Single-residue edits to a minibinder against a phage head completion protein

The target was a phage head completion protein from Fusobacterium mortiferum, possibly a single domain of it. The binding site combined a helix near the amino terminus with neighbouring strands and loops, and was rich in lysine and arginine.

Target sequence: MSLASRLKNRIEIHRRTLVAGKLGDTFEDTLLKKMWADIVPAGAGVKGAEAETERVENKFKIIIRKTDIKHTDYIMFEGEKYEINHIIRNFNTNNYLEVYATLVRR

Starting binder, 92 residues: SQEELKDAALDAYRTMDEAAFTFEQKLEPSEEGKLEKFLRLKEEVRKNPGDQEKQLKALSQAREIVREHKDKFGKYDLENLEEAFKKIENLN

Co-folded model of the target and the binder:
Amino acid sequence: MSLASRLKNRIEIHRRTLVAGKLGDTFEDTLLKKMWADIVPAGAGVKGAEAETERVENKFKIIIRKTDIKHTDYIMFEGEKYEINHIIRNFNTNNYLEVYATLVRR
Amino acid sequence: SQEELKDAALDAYRTMDEAAFTFEQKLEPSEEGKLEKFLRLKEEVRKNPGDQEKQLKALSQAREIVREHKDKFGKYDLENLEEAFKKIENLN
């Protein structure tokens, strides 16, 4: 199974920029890019049969093609926000990134 | 192999789709003709998923757009298109 055939989910990459204003700093959000992604639970560290916490169930690995994504960016998918924890830049064949992210529940 | 051809075609189409959004976001209205041409070529690829000639033609149009507007695009925009093109070309 190729990675290309696994990239079935359309995500958005958003960037927050801190903008100084007269009444203090504010964030300005920009939609940077829409990409195809594979979204996989990253709970390899989930404790076995023990009842898990929401923090562990909210961990995901998001696989995308190379792009200028930063740790301070966030991902939107199906109306839900994913905060980026870290990015592994995999330079094996196909030039894909692995973005580890946490789903922000309301 | 047949699997490699299918993988390259999927990769190419997804790359074109990502490029289409970026072009719509960043190109000026004066560039609408080039965008429309690319979108027509992309639709032909969607309708004819095994047609490598259409895949290469659409990718070439996208590369031309990026190369003509390097001030608007990052290095990965061109690299992803070139990689997709080479993958299909190497399977001919």
């Amino acid at each position: 199974m190729s990675l290309a055939s696994r990239l079935k989910n359309r995500i958005e990459i958003h960037r927050r920029t801190l903008v100084a204003g007269k009444l203090g700093d504010t964030f300005e959000d920009t939609l940077l890019k829409k990409m195809w992604a594979d979204i996989v639970p990253a709970g390899a560290g989930v404790k076995g049969a023990e009842a898990e916490t929401e923090r562990v169930e909210n961990k995901f690995k998001i696989i995308i093609r190379k792009t200028d994504i930063k740790h301070t960016d966030y991902i939107m998918f199906e109306g839900e926000k994913y905060e980026i924890n870290h990015i592994i830049r995999n330079f094996n064949t196909n030039n894909y990134l692995e973005v580890y992210a946490t789903l922000v529940r309301r | 192999s047949q699997e490699e051809l299918k993988d390259a075609a999927l990769d190419a189409y997804r790359t074109m789709d990502e490029a289409a959004f970026t072009f719509e976001q960043k190109l000026e209205p004066s560039e609408e003709g080039k965008l429309e041409k690319f979108l027509r070529l992309k639709e032909e690829v969607r309708k004819n998923p095994g047609d490598q000639e259409k895949q290469l033609k659409a990718l070439s149009q996208a590369r031309e757009i990026v190369r003509e507007h390097k001030d608007k695009f990052g290095k990965y925009d061109l690299e992803n298109l070139e990689e997709a093109f080479k993958k299909i070309e190497n399977l001919n």

All structures and binding outcomes described here were predicted by computer modelling, and none was measured.

The starting binder met the target with helices 1 and 4. Helix 1 ran from target Ser2 and Ser5, past Arg10, Trp36 and Arg65, to the strand bearing Leu31 and Lys33. Helix 4 lay against the target loop from Lys66 to Asp68. Each trial made one edit to the best binder so far, termed the current lead, and was compared with it.

In trial 1, Gln25→Glu in helix 1 was predicted to destabilize the complex. The glutamine had hydrogen-bonded to the backbone of target Leu31, whereas the glutamate found no lasting partner. An amide can donate a hydrogen bond and a carboxylate cannot, which probably accounted for the loss.

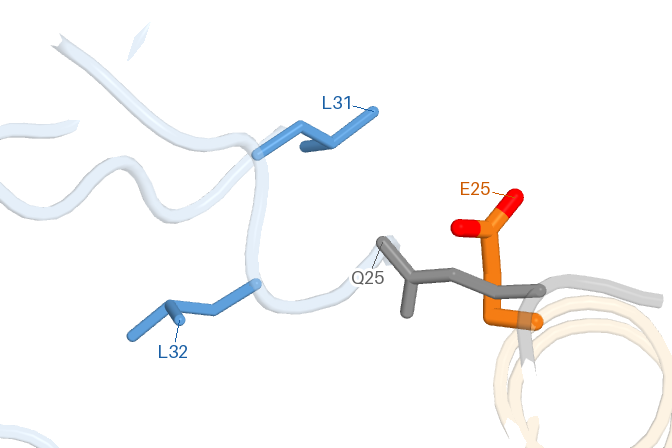
Gln25→Glu is shown with the old side chain in gray, the new one in orange, and target Leu31 and Leu32 in blue. Dashes in these pictures mark polar contacts in a single prediction; the text goes by what most predictions agree on, which may be fewer bonds.

Trial 2, Asp17→Asn in helix 1, made the binder far inferior to the current lead in predicted binding. The aspartate had formed a salt bridge with target Arg10 and a hydrogen bond with target Trp36, but the variant could not be placed reliably on the target. Asparagine is nearly the same size but neutral, suggesting that the charge mattered.

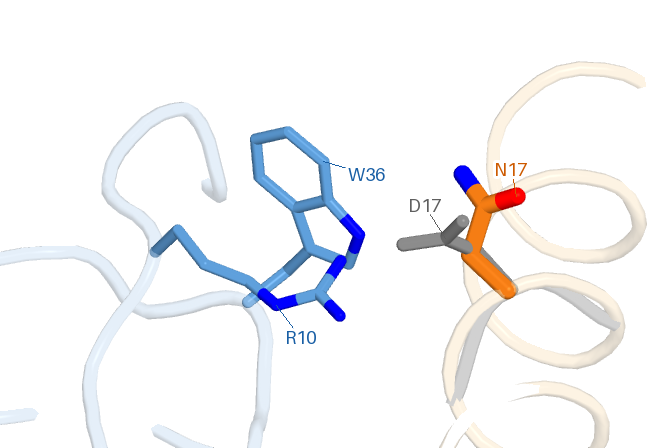
Asp17→Asn is overlaid on the earlier pose beside target Arg10 and Trp36.

The edit in trial 3 was Asp17→Glu, and the binder's modelled hold became looser. Glutamate kept the hydrogen bond to target Trp36 and packed against it, but the salt bridge to target Arg10 disappeared, as did the hydrogen bond from binder Thr22 to target Lys33. Charge alone seemed insufficient, perhaps because the extra methylene group misaligned the carboxylate.

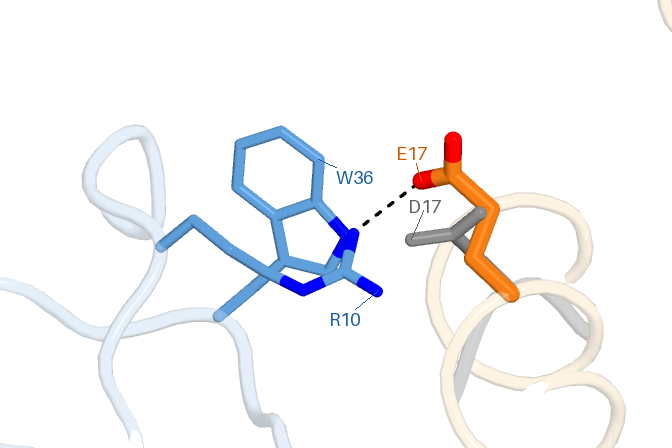
Asp17→Glu is shown with target Arg10 and Trp36.

Trial 4, Asp11→Tyr in helix 1, gave a weaker predicted binder than the current lead. The tyrosine rested against target Ala4 and Arg65 and retained a backbone hydrogen bond to the latter, but gave up the aspartate's salt bridge with that arginine. Binder Thr22 and Glu79 also lost their links to target Lys33 and Lys66, respectively. The added packing apparently did not repay these polar losses.

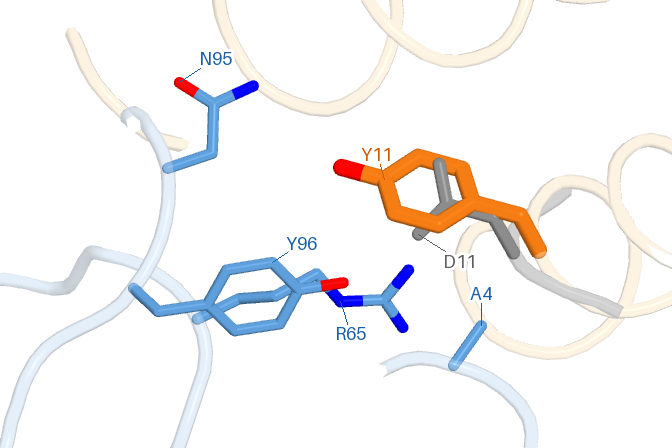
Asp11→Tyr is shown with target Ala4, Arg65, Asn95 and Tyr96.

According to the model, Glu79→Lys in helix 4, tested in trial 5, probably impaired recognition of the target severely. The glutamate had formed a salt bridge with target Lys66, and no dependable bound arrangement emerged for the variant. Reversing the charge plausibly turned an attraction into a repulsion.

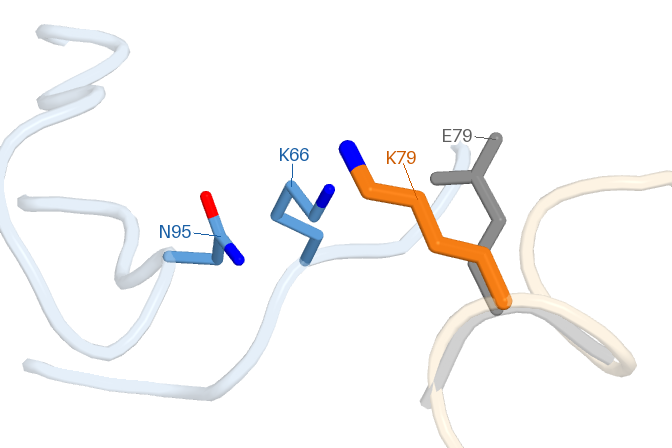
Glu79→Lys is overlaid on the earlier pose beside target Lys66 and Asn95.

In trial 6, Asp17→Tyr was predicted to destabilize the complex greatly. The binder's placement became uncertain, so no new contacts could be assigned. A bulky, neutral ring cannot reproduce the aspartate's salt bridge to target Arg10, and it may also have crowded target Trp36.

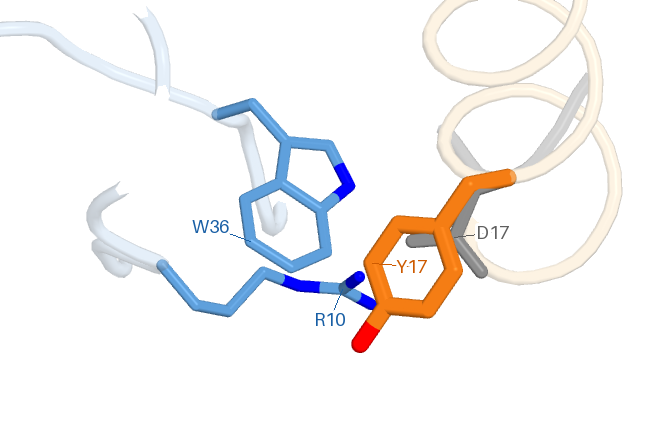
Asp17→Tyr is superimposed on the earlier pose with target Arg10 and Trp36.

Trial 7, Glu79→Thr, left the binder far inferior to the current lead in computed binding. Threonine is short and uncharged, unable to replace the ion pair with target Lys66, and the model settled on no convincing complex. Since a neutral residue also fared badly here, loss of the acid offered a more general explanation than repulsion by the lysine tried earlier.

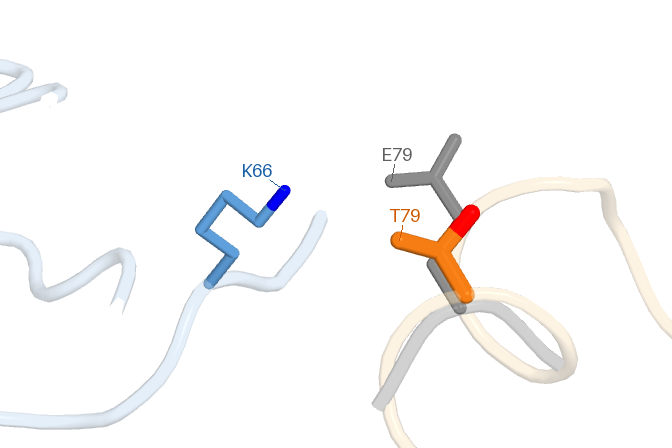
Glu79→Thr is overlaid on the earlier pose beside target Lys66.

The edit in trial 8 was Leu10→Asn in helix 1, and the predicted hold became much looser. The leucine had packed against target Ser5, while the variant had no well-defined position on the target. Asparagine is more polar and less favourable in helices, so it may have disturbed both the local packing and the helix itself.

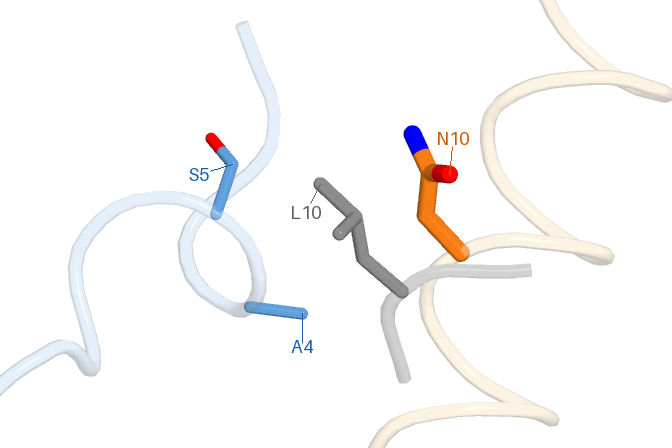
Leu10→Asn is shown with target Ala4 and Ser5.

Trial 9, Lys87→Gln in helix 4, produced a variant expected to bind more weakly than the current lead. Neither residue made persistent contact with the target. Elsewhere, binder Asp7 stopped packing against target Ser2, and binder Thr22 lost its hydrogen bond to target Lys33. The effect appeared indirect, and the starting design remained the current lead.

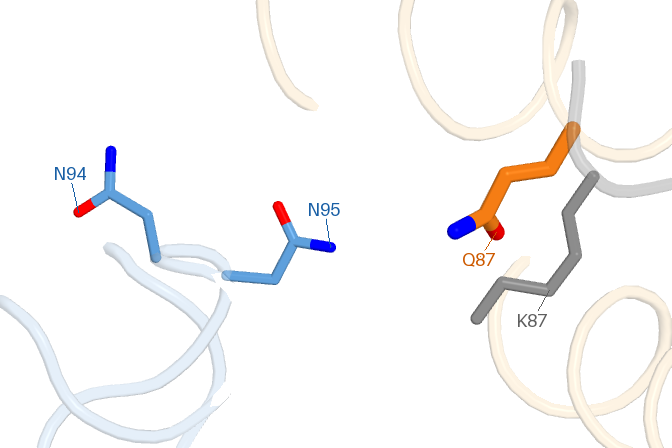
Lys87→Gln is shown with target Asn94 and Asn95.

In the model, Lys57→Glu in helix 3, tested in trial 10, probably enhanced recognition of the target. The position had no stable target contact before or after, so contacts did not explain the gain. A more negative binder may simply have suited the positively charged site. The edit was carried forward.

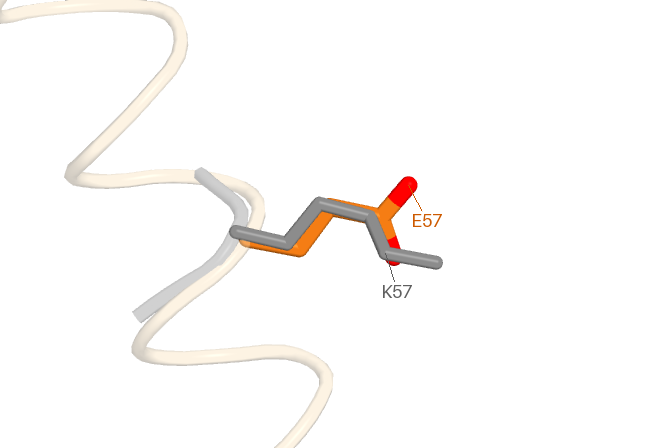
Lys57→Glu is shown with no target residue near enough to draw.

In trial 11, His69→Leu in a binder loop was predicted to stabilize the complex greatly. Neither side chain engaged the target steadily, but the interface shifted elsewhere. Binder Arg14 gained packing against target Lys8, binder Glu18 a backbone hydrogen bond to target Lys33, and binder Glu83 packing against target Asn95. Binder Asp7 lost its packing against target Ser2, and binder Asp11 its backbone hydrogen bond to target Arg65. The hydrophobic leucine may have altered the binder's internal packing and hence the seating of its helices. This edit joined Lys57→Glu in the current lead.

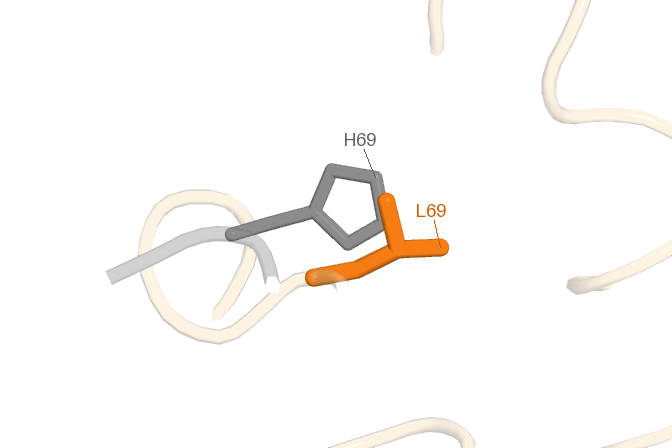
His69→Leu is shown with the old binder overlaid on the new pose and no target residue within drawing range.

Trial 12, Tyr76→Asp in helix 4, left the binder about on par with the current lead in predicted binding and was not retained. The aspartate lay against target Lys66 and Thr67 as the tyrosine had, although binder Glu83 no longer packed against target Asn95. The aromatic ring thus seemed dispensable.

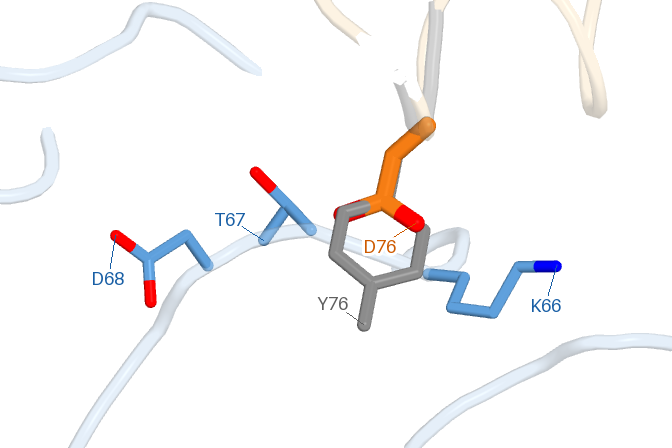
Tyr76→Asp is shown with target Lys66, Thr67 and Asp68.

The edit in trial 13 was Glu83→Gln in helix 4, and the modelled hold was neither appreciably tighter nor looser. Both residues hydrogen-bonded to target Asn95 and packed against it. A neutral asparagine can pair with an acid or an amide, which probably explained why this charge could be spared. The current lead was kept.

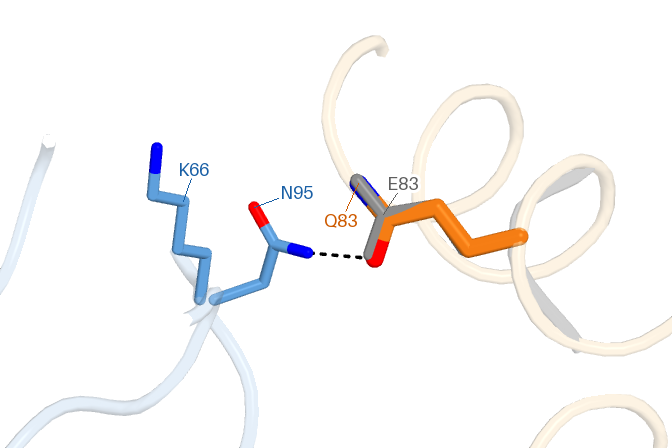
Glu83→Gln is shown with target Lys66 and Asn95.

Trial 14, Gln25→Tyr, gave a weaker predicted binder. In the current lead the glutamine now only grazed target Leu31 and Leu32, and the tyrosine likewise merely brushed target Thr30 and Leu31. Binder Arg14 meanwhile lost its packing against target Leu7. The ring seemed to add little locally and may have nudged helix 1 out of position.

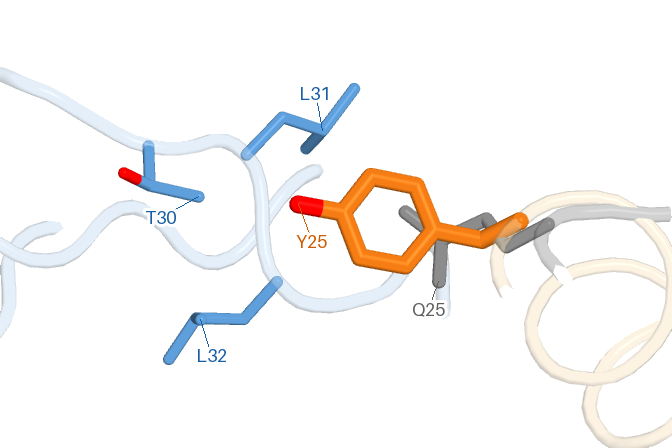
Gln25→Tyr is shown with target Thr30, Leu31 and Leu32.

According to the model, Tyr76→Trp in trial 15 probably left recognition of the target intact. Tryptophan rested on target Lys66 and Thr67, as tyrosine had. Together with the aspartate result, this suggested that the contact depended little on side-chain size. The edit was not adopted.

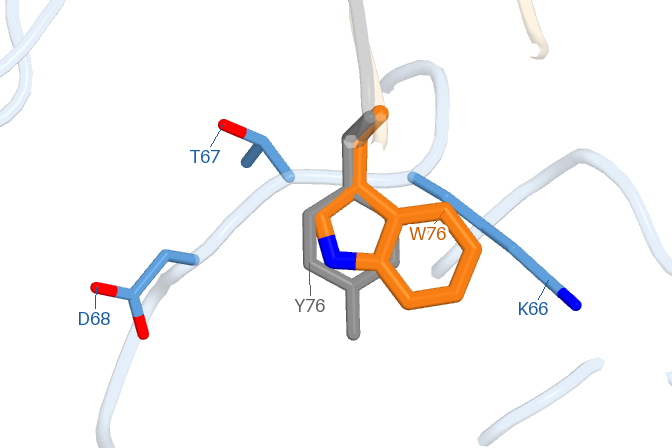
Tyr76→Trp is shown with target Lys66, Thr67 and Asp68.

In trial 16, Arg14→Ile in helix 1 was predicted to destabilize the complex greatly. The arginine had hydrogen-bonded to the backbone of target Ala4, Ser5 and Leu7 while packing against target Leu7, Lys8 and Trp36. Isoleucine offered only packing, against target Ala4 and Trp36. Binder Leu10 gained contact with target Ala4, and binder Asp11 regained its backbone hydrogen bond to target Arg65, but binder Asn80 stopped packing against that residue. The likely cause of the decline was loss of the guanidinium group, which suits the backbone carbonyls exposed at the end of a helix.

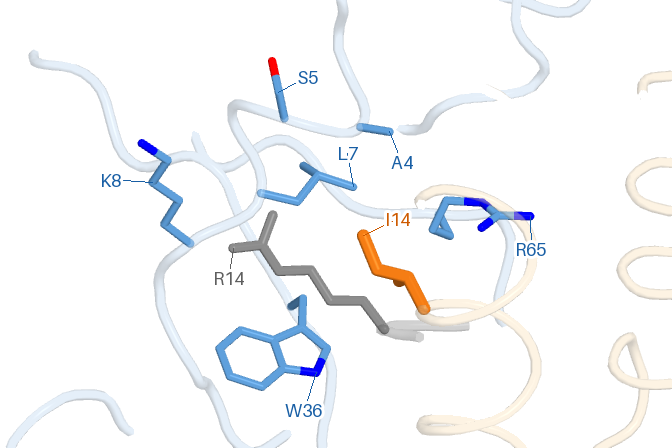
Arg14→Ile is shown with target Ala4, Ser5, Leu7, Lys8, Trp36 and Arg65.

Trial 17, Asp17→His, made the binder far inferior to the current lead in expected binding. The aspartate had paired with target Arg10 and both hydrogen-bonded to and packed against target Trp36, whereas the variant's binding mode was unresolved. Histidine can form hydrogen bonds but carries no negative charge, so this result again pointed to a need for a short acid.

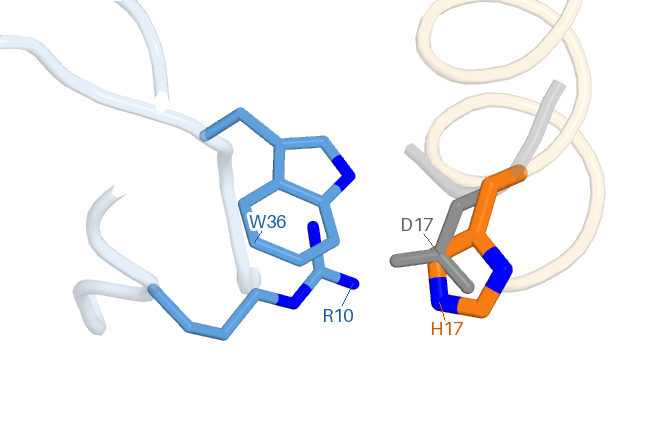
Asp17→His is overlaid on the earlier pose beside target Arg10 and Trp36.

Trial 18, Ala19→Ser in helix 1, gave a much weaker predicted binder than the current lead. The alanine had made only glancing contact with target Lys33, and the serine made none that persisted. Binder Arg14 and Asn80 lost their packing against target Leu7 and Arg65, respectively, and binder Thr22 lost its hydrogen bond to target Lys33. Serine, more polar and less helix-favouring, may have unsettled the structure supporting these contacts.

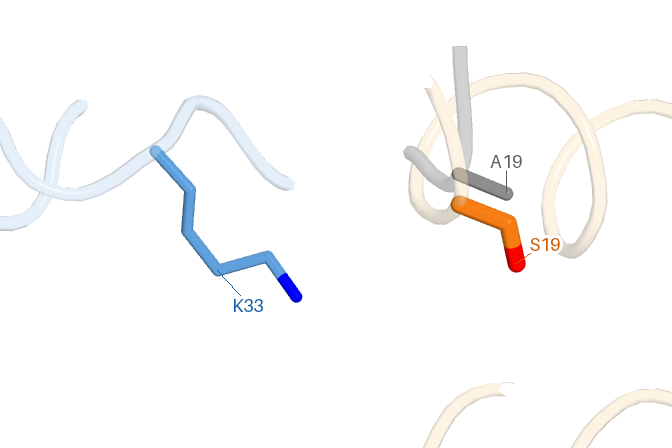
Ala19→Ser is shown with target Lys33.

The best design overall was Lys57→Glu + His69→Leu, which was predicted to bind far better than the starting design and had a confidently modelled interface.

Final sequence: SQEELKDAALDAYRTMDEAAFTFEQKLEPSEEGKLEKFLRLKEEVRKNPGDQEKQLEALSQAREIVRELKDKFGKYDLENLEEAFKKIENLN

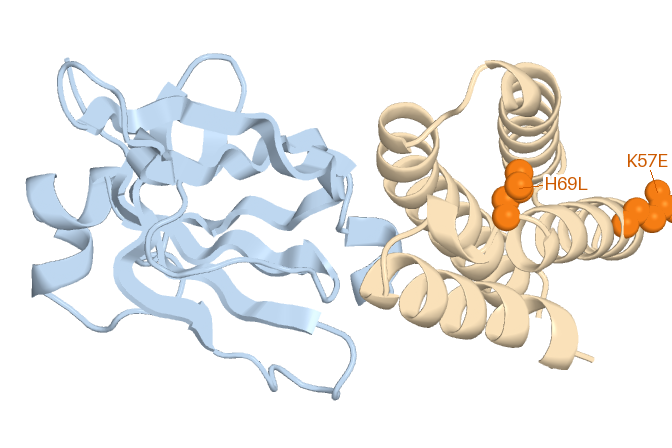
The final complex is shown with the target in pale blue, the binder in pale orange, and the side chains from Lys57→Glu + His69→Leu as orange spheres.

Overall, the predictions favoured a binder that met this basic site with well-placed acids, notably a short aspartate at position 17 for target Arg10 and Trp36, an aspartate at 11 for target Arg65, and a glutamate at 79 for target Lys66. They also favoured arginine at 14 to engage the target backbone. The modelled interface further included binder Thr15 and Glu18 at target Arg65, binder Thr22 and Asp77 at target Lys33, binder Asn80 at the backbone of target Lys66, and binder Phe21 across target Leu31, Lys33 and Lys34, although these positions were never edited. Binder positions 76 and 83 tolerated the replacements tried, while the gains came from glutamate at 57 and leucine at 69, both outside the contact surface. The predictions argued against removing the tested salt-bridging acids, lengthening binder Asp17, exchanging binder Arg14 for a short hydrophobic residue, making binder Leu10 or Ala19 polar, or introducing glutamate or tyrosine at 25 or glutamine at 87.